Designing a nanobody against a PhoP family regulator

The target is a bacterial PhoP family transcriptional regulator, possibly a single domain of it.

Target sequence: MSLSPTEFTLLRYFVINAGTVLSKPKILDHVWRYDFGGDVNVVESYVSYLRRKIDTGEKRLLHTLRGVGYVLREPR

Starting nanobody, numbered sequentially along the chain: EVQLVESGGGLVQPGGSLRLSCAASGSTSSPIYMAWYRQAPGKGRELVAGILSTALTFYADSVKGRFTISRDNAKNTLYLQMNSLRPEDTAVYYCAFGVFDAYSSHNGRYWGQGTLVTVSS

The predicted pose of the binder on its target:
């Protein structure tokens, strides 16, 4: 599996914080450095890219909590 | 409750190979990921390679193409095959299991004691 540097950094952040819901602003600050100047829409784009690479089967690990953020965890 | 024991570290010449093992024992829930980290002297612990419960593997750029993570579910053992070793790979290597599901009372990250890998001529 080939991840871009940004996708790897994003996955690393989710792995380090597995089980914890991470808000879009929190993800933006940790993955895109504080001087990035972009908005949370870049987070949504990269979460989508990452999902296409890691959640390709029936089992989903990266979950969206609408209005709250994202979490990496084992489904039921 | 999960106990992780690494083995396979040692002294090896540049260009050489080592295979690290991480045996898991004790009461367990299914991990969402298993990973290898390393910590060189005077540096922070960094993620080297991981494998998700879906079997997807991922690697830090510094080891891609040289290291291979794998697991043997029958033996509850995680492996790291390290080829084309370089002096900068010198570090203590730790395995980690992450258990995070909605119904486990044992959610958490578990670490082994570490195994030293020294790459030196």
């Amino acid at each position: 599996m080939s991840l871009s540097p940004t996708e790897f950094t994003l996955l690393r952040y989710f792995v380090i914080n597995a089980g914890t819901v991470l808000s879009k602003p929190k993800i933006l600050d940790h993955v895109w450095r504080y001087d990035f100047g972009g908005d949370v829409n870049v987070v949504e784009s990269y979460v989508s890219y990452l999902r296409r690479k890691i959640d390709t089967g029936e089992k989903r690990l990266l979950h969206t909590l609408r209005g709250v953020g994202y979490v990496l965890r084992e489904p039921r | 409750e999960v106990q992780l024991v690494e083995s396979g570290g040692g002294l090896v010449q540049p260009g050489g190979s080592l295979r690290l093992s991480c045996a898991a024992s004790g009461s367990t829930s299914s991990p969402i990921y298993m990973a290898w980290y390393r910590q060189a002297p005077g540096k922070g612990r960094e993620l080297v390679a991981g494998i998700l419960s879906t079997a997807l593997t991922f690697y830090a750029d510094s080891v891609k193409g040289r290291f291979t993570i794998s697991r043997d579910n029958a033996k509850n053992t995680l492996y790291l095959q390290m080829n084309s070793l370089r002096p900068e790979d010198t570090a203590v290597y730790y395995c980690a299991f992450g258990v995070f599901d909605a119904y486990s009372s044992h959610n958490g990250r578990y670490w082994g004691q570490g195994t030293l890998v020294t790459v030196s001529s």

All structures and binding effects here are computed predictions, with no experimental measurements behind them.

1. Q: In the binder's CDR1, I32 rests against target L61, L72, R73 and E74. What does I32→R do? A: Predicted affinity falls sharply, and the variant cannot be placed reliably on the target. A charged side chain probably fits poorly against leucines, especially with the target's positive R73 nearby. The starting design remains the parent, the best design so far.

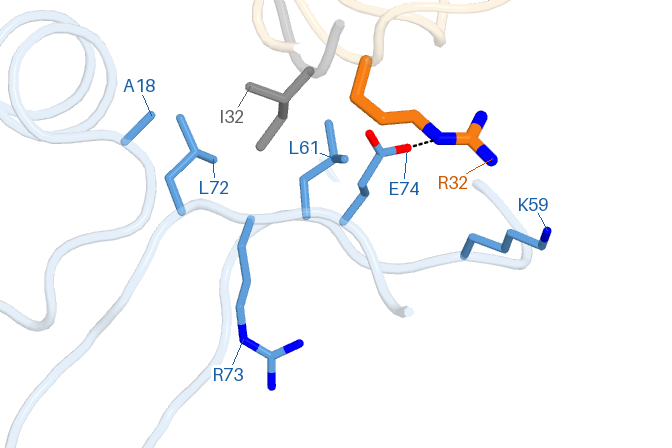
I32→R near target L61, L72, R73 and E74, with the old side chain gray, the new one orange and target residues blue. Throughout, dashed lines are the polar contacts of just the one model drawn; the description keeps to bonds found in a majority of the models.

2. Q: L52, in the binder's CDR2, lies against target I54 and L61. How does L52→K fare? A: It is predicted to bind far worse, and no dependable binding position emerges. Lysine would likely have to shed water from its charged tip to sit between these hydrocarbon side chains. L52 stays.

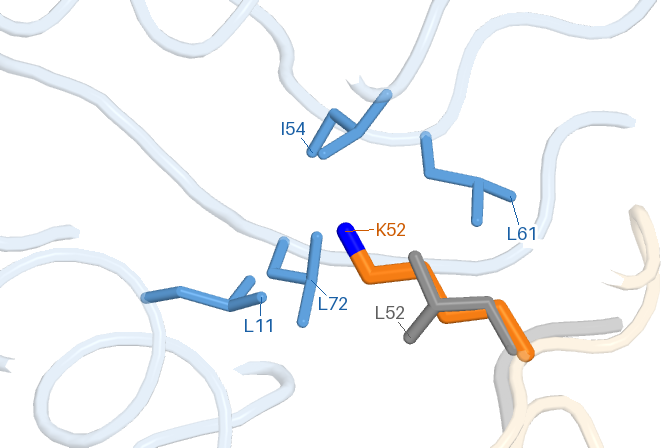
L52→K laid onto the parent's pose, with target L11, I54, L61 and L72.

3. Q: Further along CDR2, binder L56 touches target M1 and I54. What follows from L56→G? A: The change is expected to reduce affinity greatly, and it leaves the binding position uncertain. Glycine removes the nonpolar side chain and loosens the backbone, and either effect could contribute. The parent keeps its leucine.

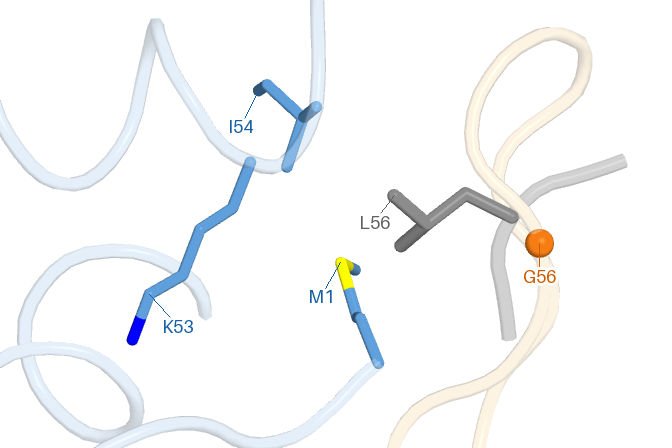
L56→G beside target M1, K53 and I54.

4. Q: Binder Y59, also in CDR2, only grazes target F8. Does Y59→F matter? A: Predicted affinity is essentially unchanged. Phenylalanine grazes F8 too, so the tyrosine hydroxyl seems to contribute little. The change is not carried forward.

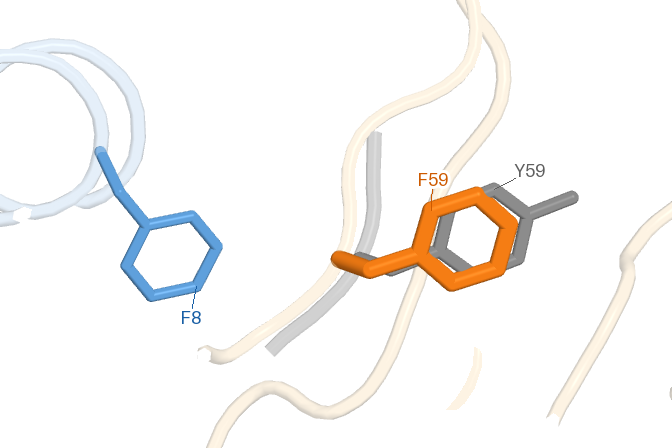
Y59→F near target F8.

5. Q: In the binder's CDR3, R109 hydrogen-bonds to the backbone of target V15 and I16 and leans on I16. What about R109→H? A: Predicted affinity rises, and this variant becomes the parent. Histidine retains the hydrogen bond and packing with I16 and adds contact with target A18, though the bond to V15 goes and binder Y103 stops resting on target R76. A compact ring may suit this nonpolar helix end better than a long, charged chain while still donating a hydrogen bond.

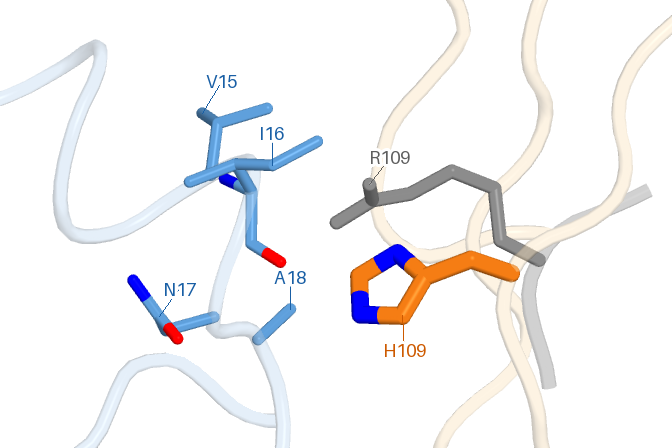
R109→H with target V15, I16, N17 and A18.

6. Q: Binder I32 still sits against target L61, L72, R73 and E74. How does I32→P compare? A: This variant is expected to be a much weaker binder, with no trustworthy placement. Proline is nonpolar, but it has a short reach and constrains the backbone, so it may underfill the site or distort CDR1. It is discarded.

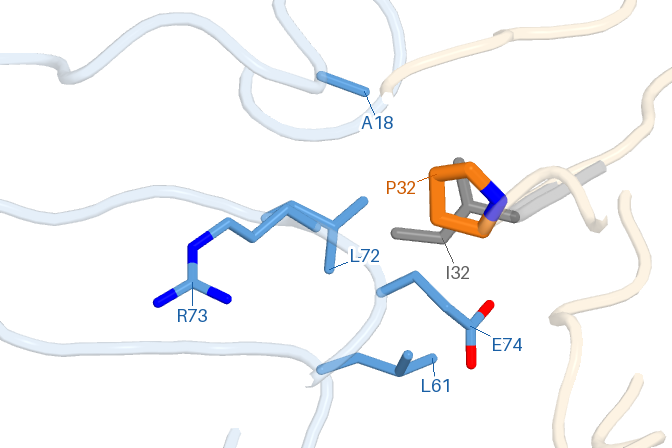
I32→P with target A18, L61, L72, R73 and E74.

7. Q: T57, in the binder's CDR2, makes only glancing contact with target M1. What comes of T57→F? A: Predicted affinity is lower, so threonine stays. The ring gets no better hold on M1. Elsewhere, binder T54 gains a hydrogen bond to the backbone of target I54, and binder F100 meets target R73. These added contacts do not explain the decline.

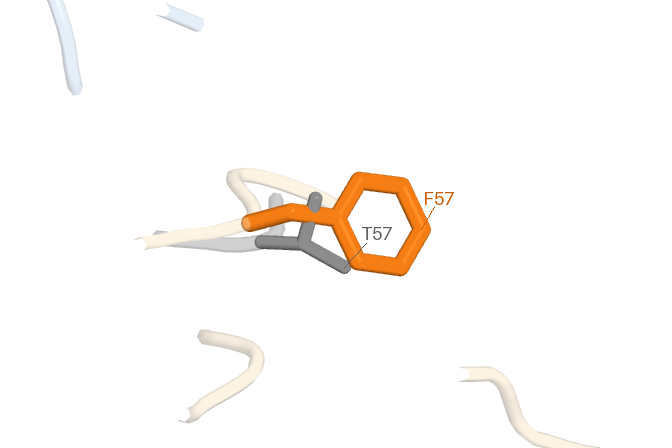
T57→F, with no target residue close enough to draw.

8. Q: What happens with I32→K, where the binder's isoleucine meets target L61, L72, R73 and E74? A: The variant is predicted to bind much worse and is dropped. Its position on the target is unresolved. Lysine might in principle pair with E74, but as with arginine, the cost of putting a charge against the leucines appears to dominate.

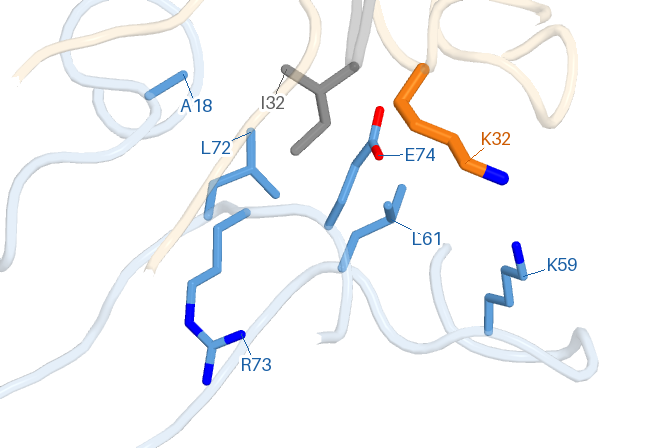
I32→K among target K59, L61, L72, R73 and E74.

9. Q: Next door in CDR1, binder P31 just brushes target E74. What is the effect of P31→K? A: Predicted affinity holds about level, and the parent stands. Lysine also only brushes E74, forming no salt bridge, while binder A102 picks up contact with target R76. This position is probably exposed enough to tolerate a charge without profiting from it.

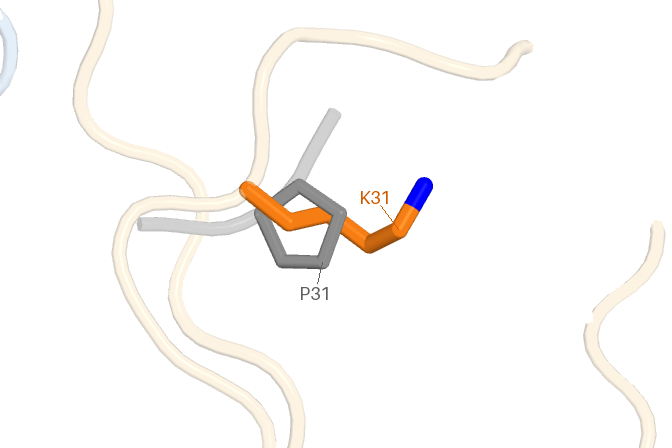
P31→K, with no target residue within drawing range.

10. Q: In the parent, CDR1 residue Y33 lies against target V15 and A18. Where does Y33→A lead? A: The variant is predicted to bind about as well as the parent, which is retained. Alanine hardly reaches V15 and loses A18, suggesting that the tyrosine's contacts add little overall. A residue can touch the target without being essential.

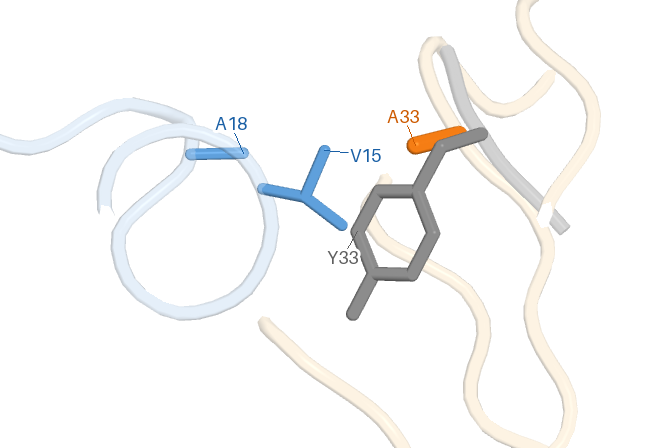
Y33→A beside target V15 and A18.

11. Q: Binder I32 contacts target L61, L72, R73 and E74. How does the uncharged replacement I32→N perform? A: Predicted affinity drops steeply, and the model finds no convincing arrangement of the complex. Asparagine is near isoleucine in size, but its amide needs hydrogen-bond partners that leucine side chains cannot supply. The site seems to disfavor polarity even without charge, and I32 is kept.

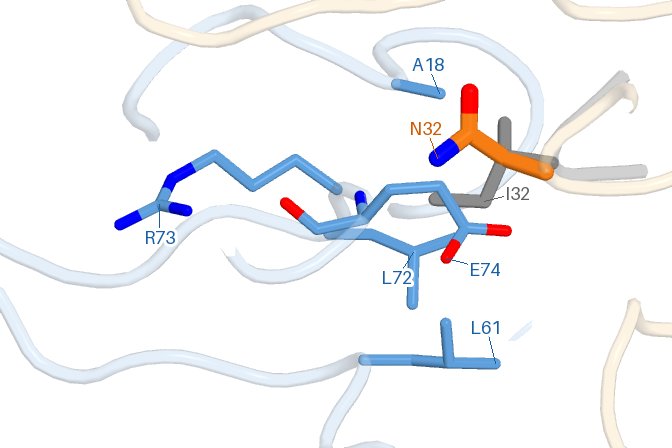
I32→N with target A18, L61, L72, R73 and E74.

12. Q: F58, in the binder's CDR2, nestles against F8 and L11 on a target helix. What does F58→L bring? A: A large reduction in affinity is expected, and the docking becomes unreliable. Both side chains are hydrophobic, so the likely difference is the broad, flat ring, which covers more surface and can make aromatic contact with F8. Phenylalanine remains.

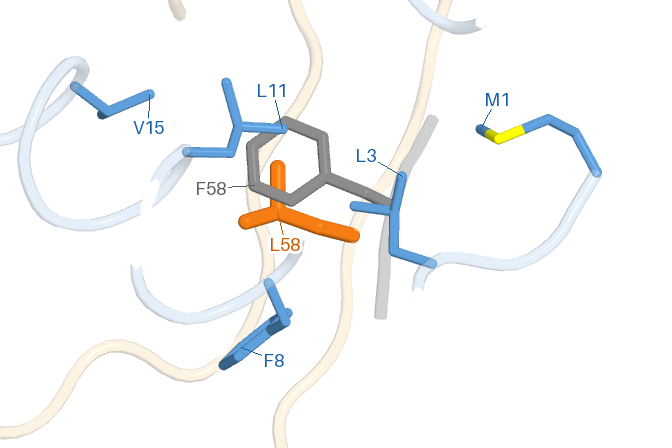
F58→L with target M1, L3, F8, L11 and V15.

13. Q: Binder H109 hydrogen-bonds to the backbone of target I16 and touches I16 and A18. How does H109→E turn out? A: It is predicted to bind worse, so histidine is retained. Glutamate instead contacts target R12 and forms a salt bridge with it, and the nanobody shifts. Binder Y33 gains target F8, L11 and R12, while binder I32 loses target L61, L72 and R73. Glutamate cannot ordinarily donate the backbone hydrogen bond, and the new pairing apparently fails to repay the lost packing.

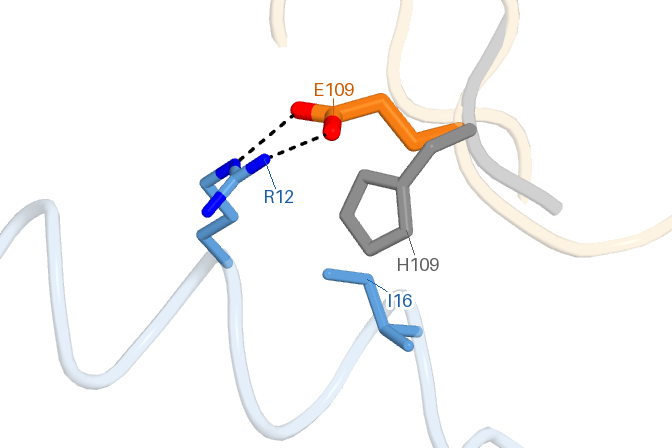
H109→E with target R12 and I16, the old binder laid onto the new pose.

14. Q: In CDR2, binder T54 sits against target K59 and L61. What results from T54→K? A: Predicted affinity falls, and the change is set aside. Lysine loses L61 and only skims K59, perhaps because like charges repel. Nearby contacts rearrange: binder L52, S53 and F58 gain target L11, L61 and M1 respectively, while binder L56 loses M1.

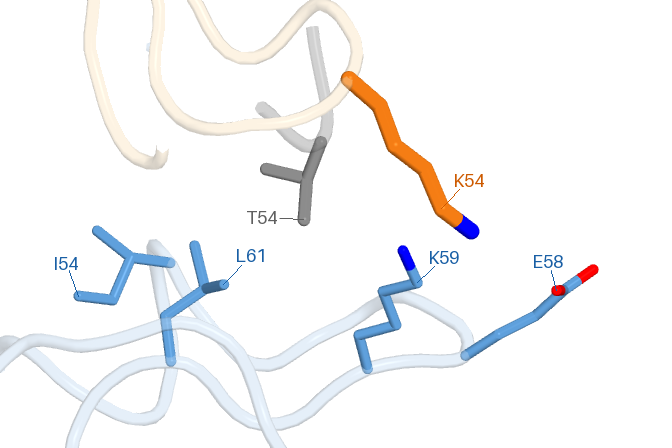
T54→K near target I54, E58, K59 and L61.

15. Q: What does I32→L do to the binder's contact with target L61, L72, R73 and E74? A: It is expected to enhance affinity, and the variant becomes the parent, carrying H109 with it. Leucine touches the same residues, so the contacts alone do not explain the gain. It keeps the size and nonpolar character of isoleucine but branches farther from the backbone, which may allow a closer fit.

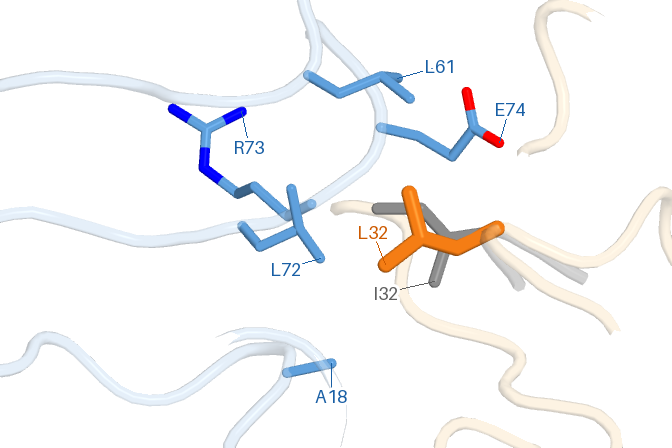
I32→L with target A18, L61, L72, R73 and E74.

16. Q: In the current parent, binder L56 rests on target I54. How does L56→F compare? A: Predicted affinity is higher, and F56 joins L32 and H109 in the new parent. The ring keeps I54 and extends to target L3 and K53, while binder framework residue K64 gains a hydrogen bond to the backbone of L3. Taken with the glycine result, this suggests the site rewards nonpolar bulk.

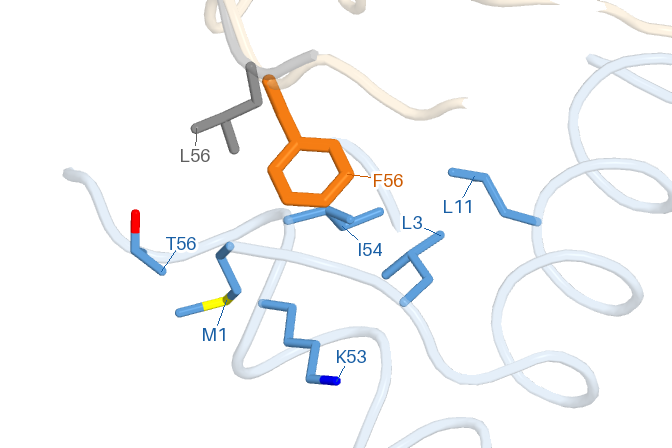
L56→F with target M1, L3, L11, K53 and I54.

17. Q: G108, in the binder's CDR3, has no consistent contact with the target. What follows from G108→V? A: The variant is expected to be a weaker binder and is not kept. Valine makes no lasting contact either, but binder F100 loses its packing against target A18 and G19 and its backbone hydrogen bond with target E74. Glycine may permit a loop shape that holds F100 in place.

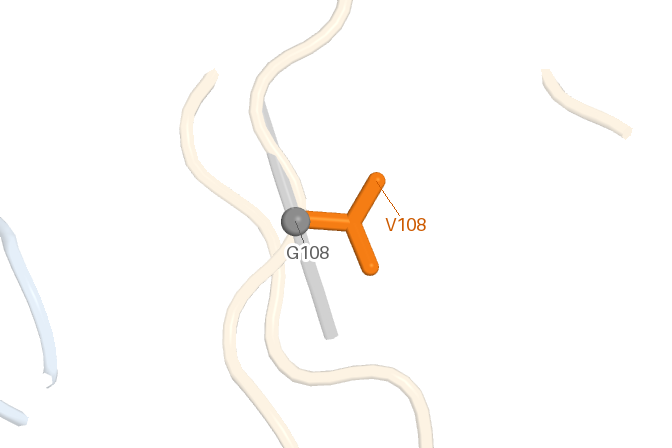
G108→V, with no target residue near enough to show.

18. Q: Binder G98, near the start of CDR3, also lacks a regular target contact. What does G98→V do? A: Predicted affinity is far lower, so glycine stays. Valine lightly touches target V15 and A18, but binder F100 loses its backbone bond with target E74, binder H109 loses its bond to target I16, and binder A60 leaves target F8. The added bulk probably crowds the loop or nudges the nanobody out of alignment.

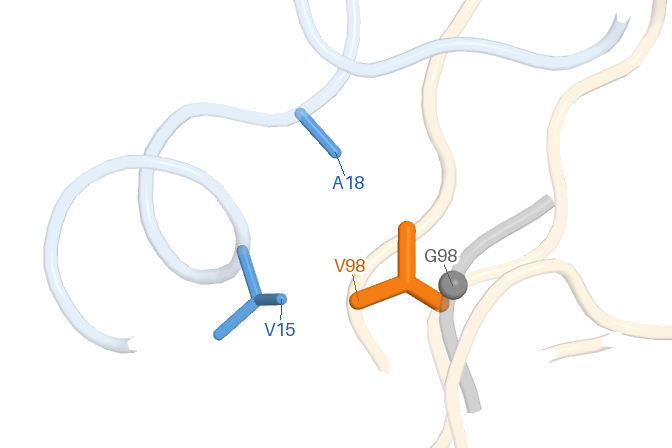
G98→V near target V15 and A18.

The best design overall is variant 16, combining I32→L + L56→F + R109→H. It is predicted to bind far better than the starting nanobody, and its interface is modelled with confidence.

Final sequence: EVQLVESGGGLVQPGGSLRLSCAASGSTSSPLYMAWYRQAPGKGRELVAGILSTAFTFYADSVKGRFTISRDNAKNTLYLQMNSLRPEDTAVYYCAFGVFDAYSSHNGHYWGQGTLVTVSS

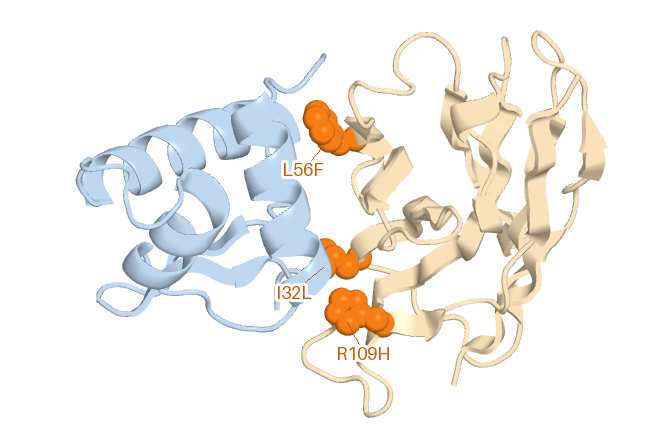
The whole final complex, with the target pale blue, the binder pale orange and side chains that differ from the start as orange spheres.

What does this target want from a binder? The predictions favor well-fitted hydrophobic side chains at the core of the interface. Binder position 32 does best with leucine against target L61 and L72, and binder L52 covers target I54 and L61. Phenylalanine is favored both at binder 56, against target L3, K53 and I54, and at binder 58, against target L3, F8 and L11.

Around that core, the predictions favor histidine at binder 109, bonding to the backbone of target I16, and threonine over lysine at binder 54, beside target K59. Glycines at binder 98 and 108 appear to preserve the CDR3 shape that lets F100 pair its backbone with target E74. Binder positions 31, 33 and 59 tolerate the changes tried without a predicted gain.

The predictions argue against charge, an amide or proline at binder 32, lysine at 52, smaller side chains at 56 and 58, phenylalanine at 57, and valine in place of either CDR3 glycine. They also disfavor glutamate at 109, whose salt bridge comes with a shifted pose and lost hydrophobic packing.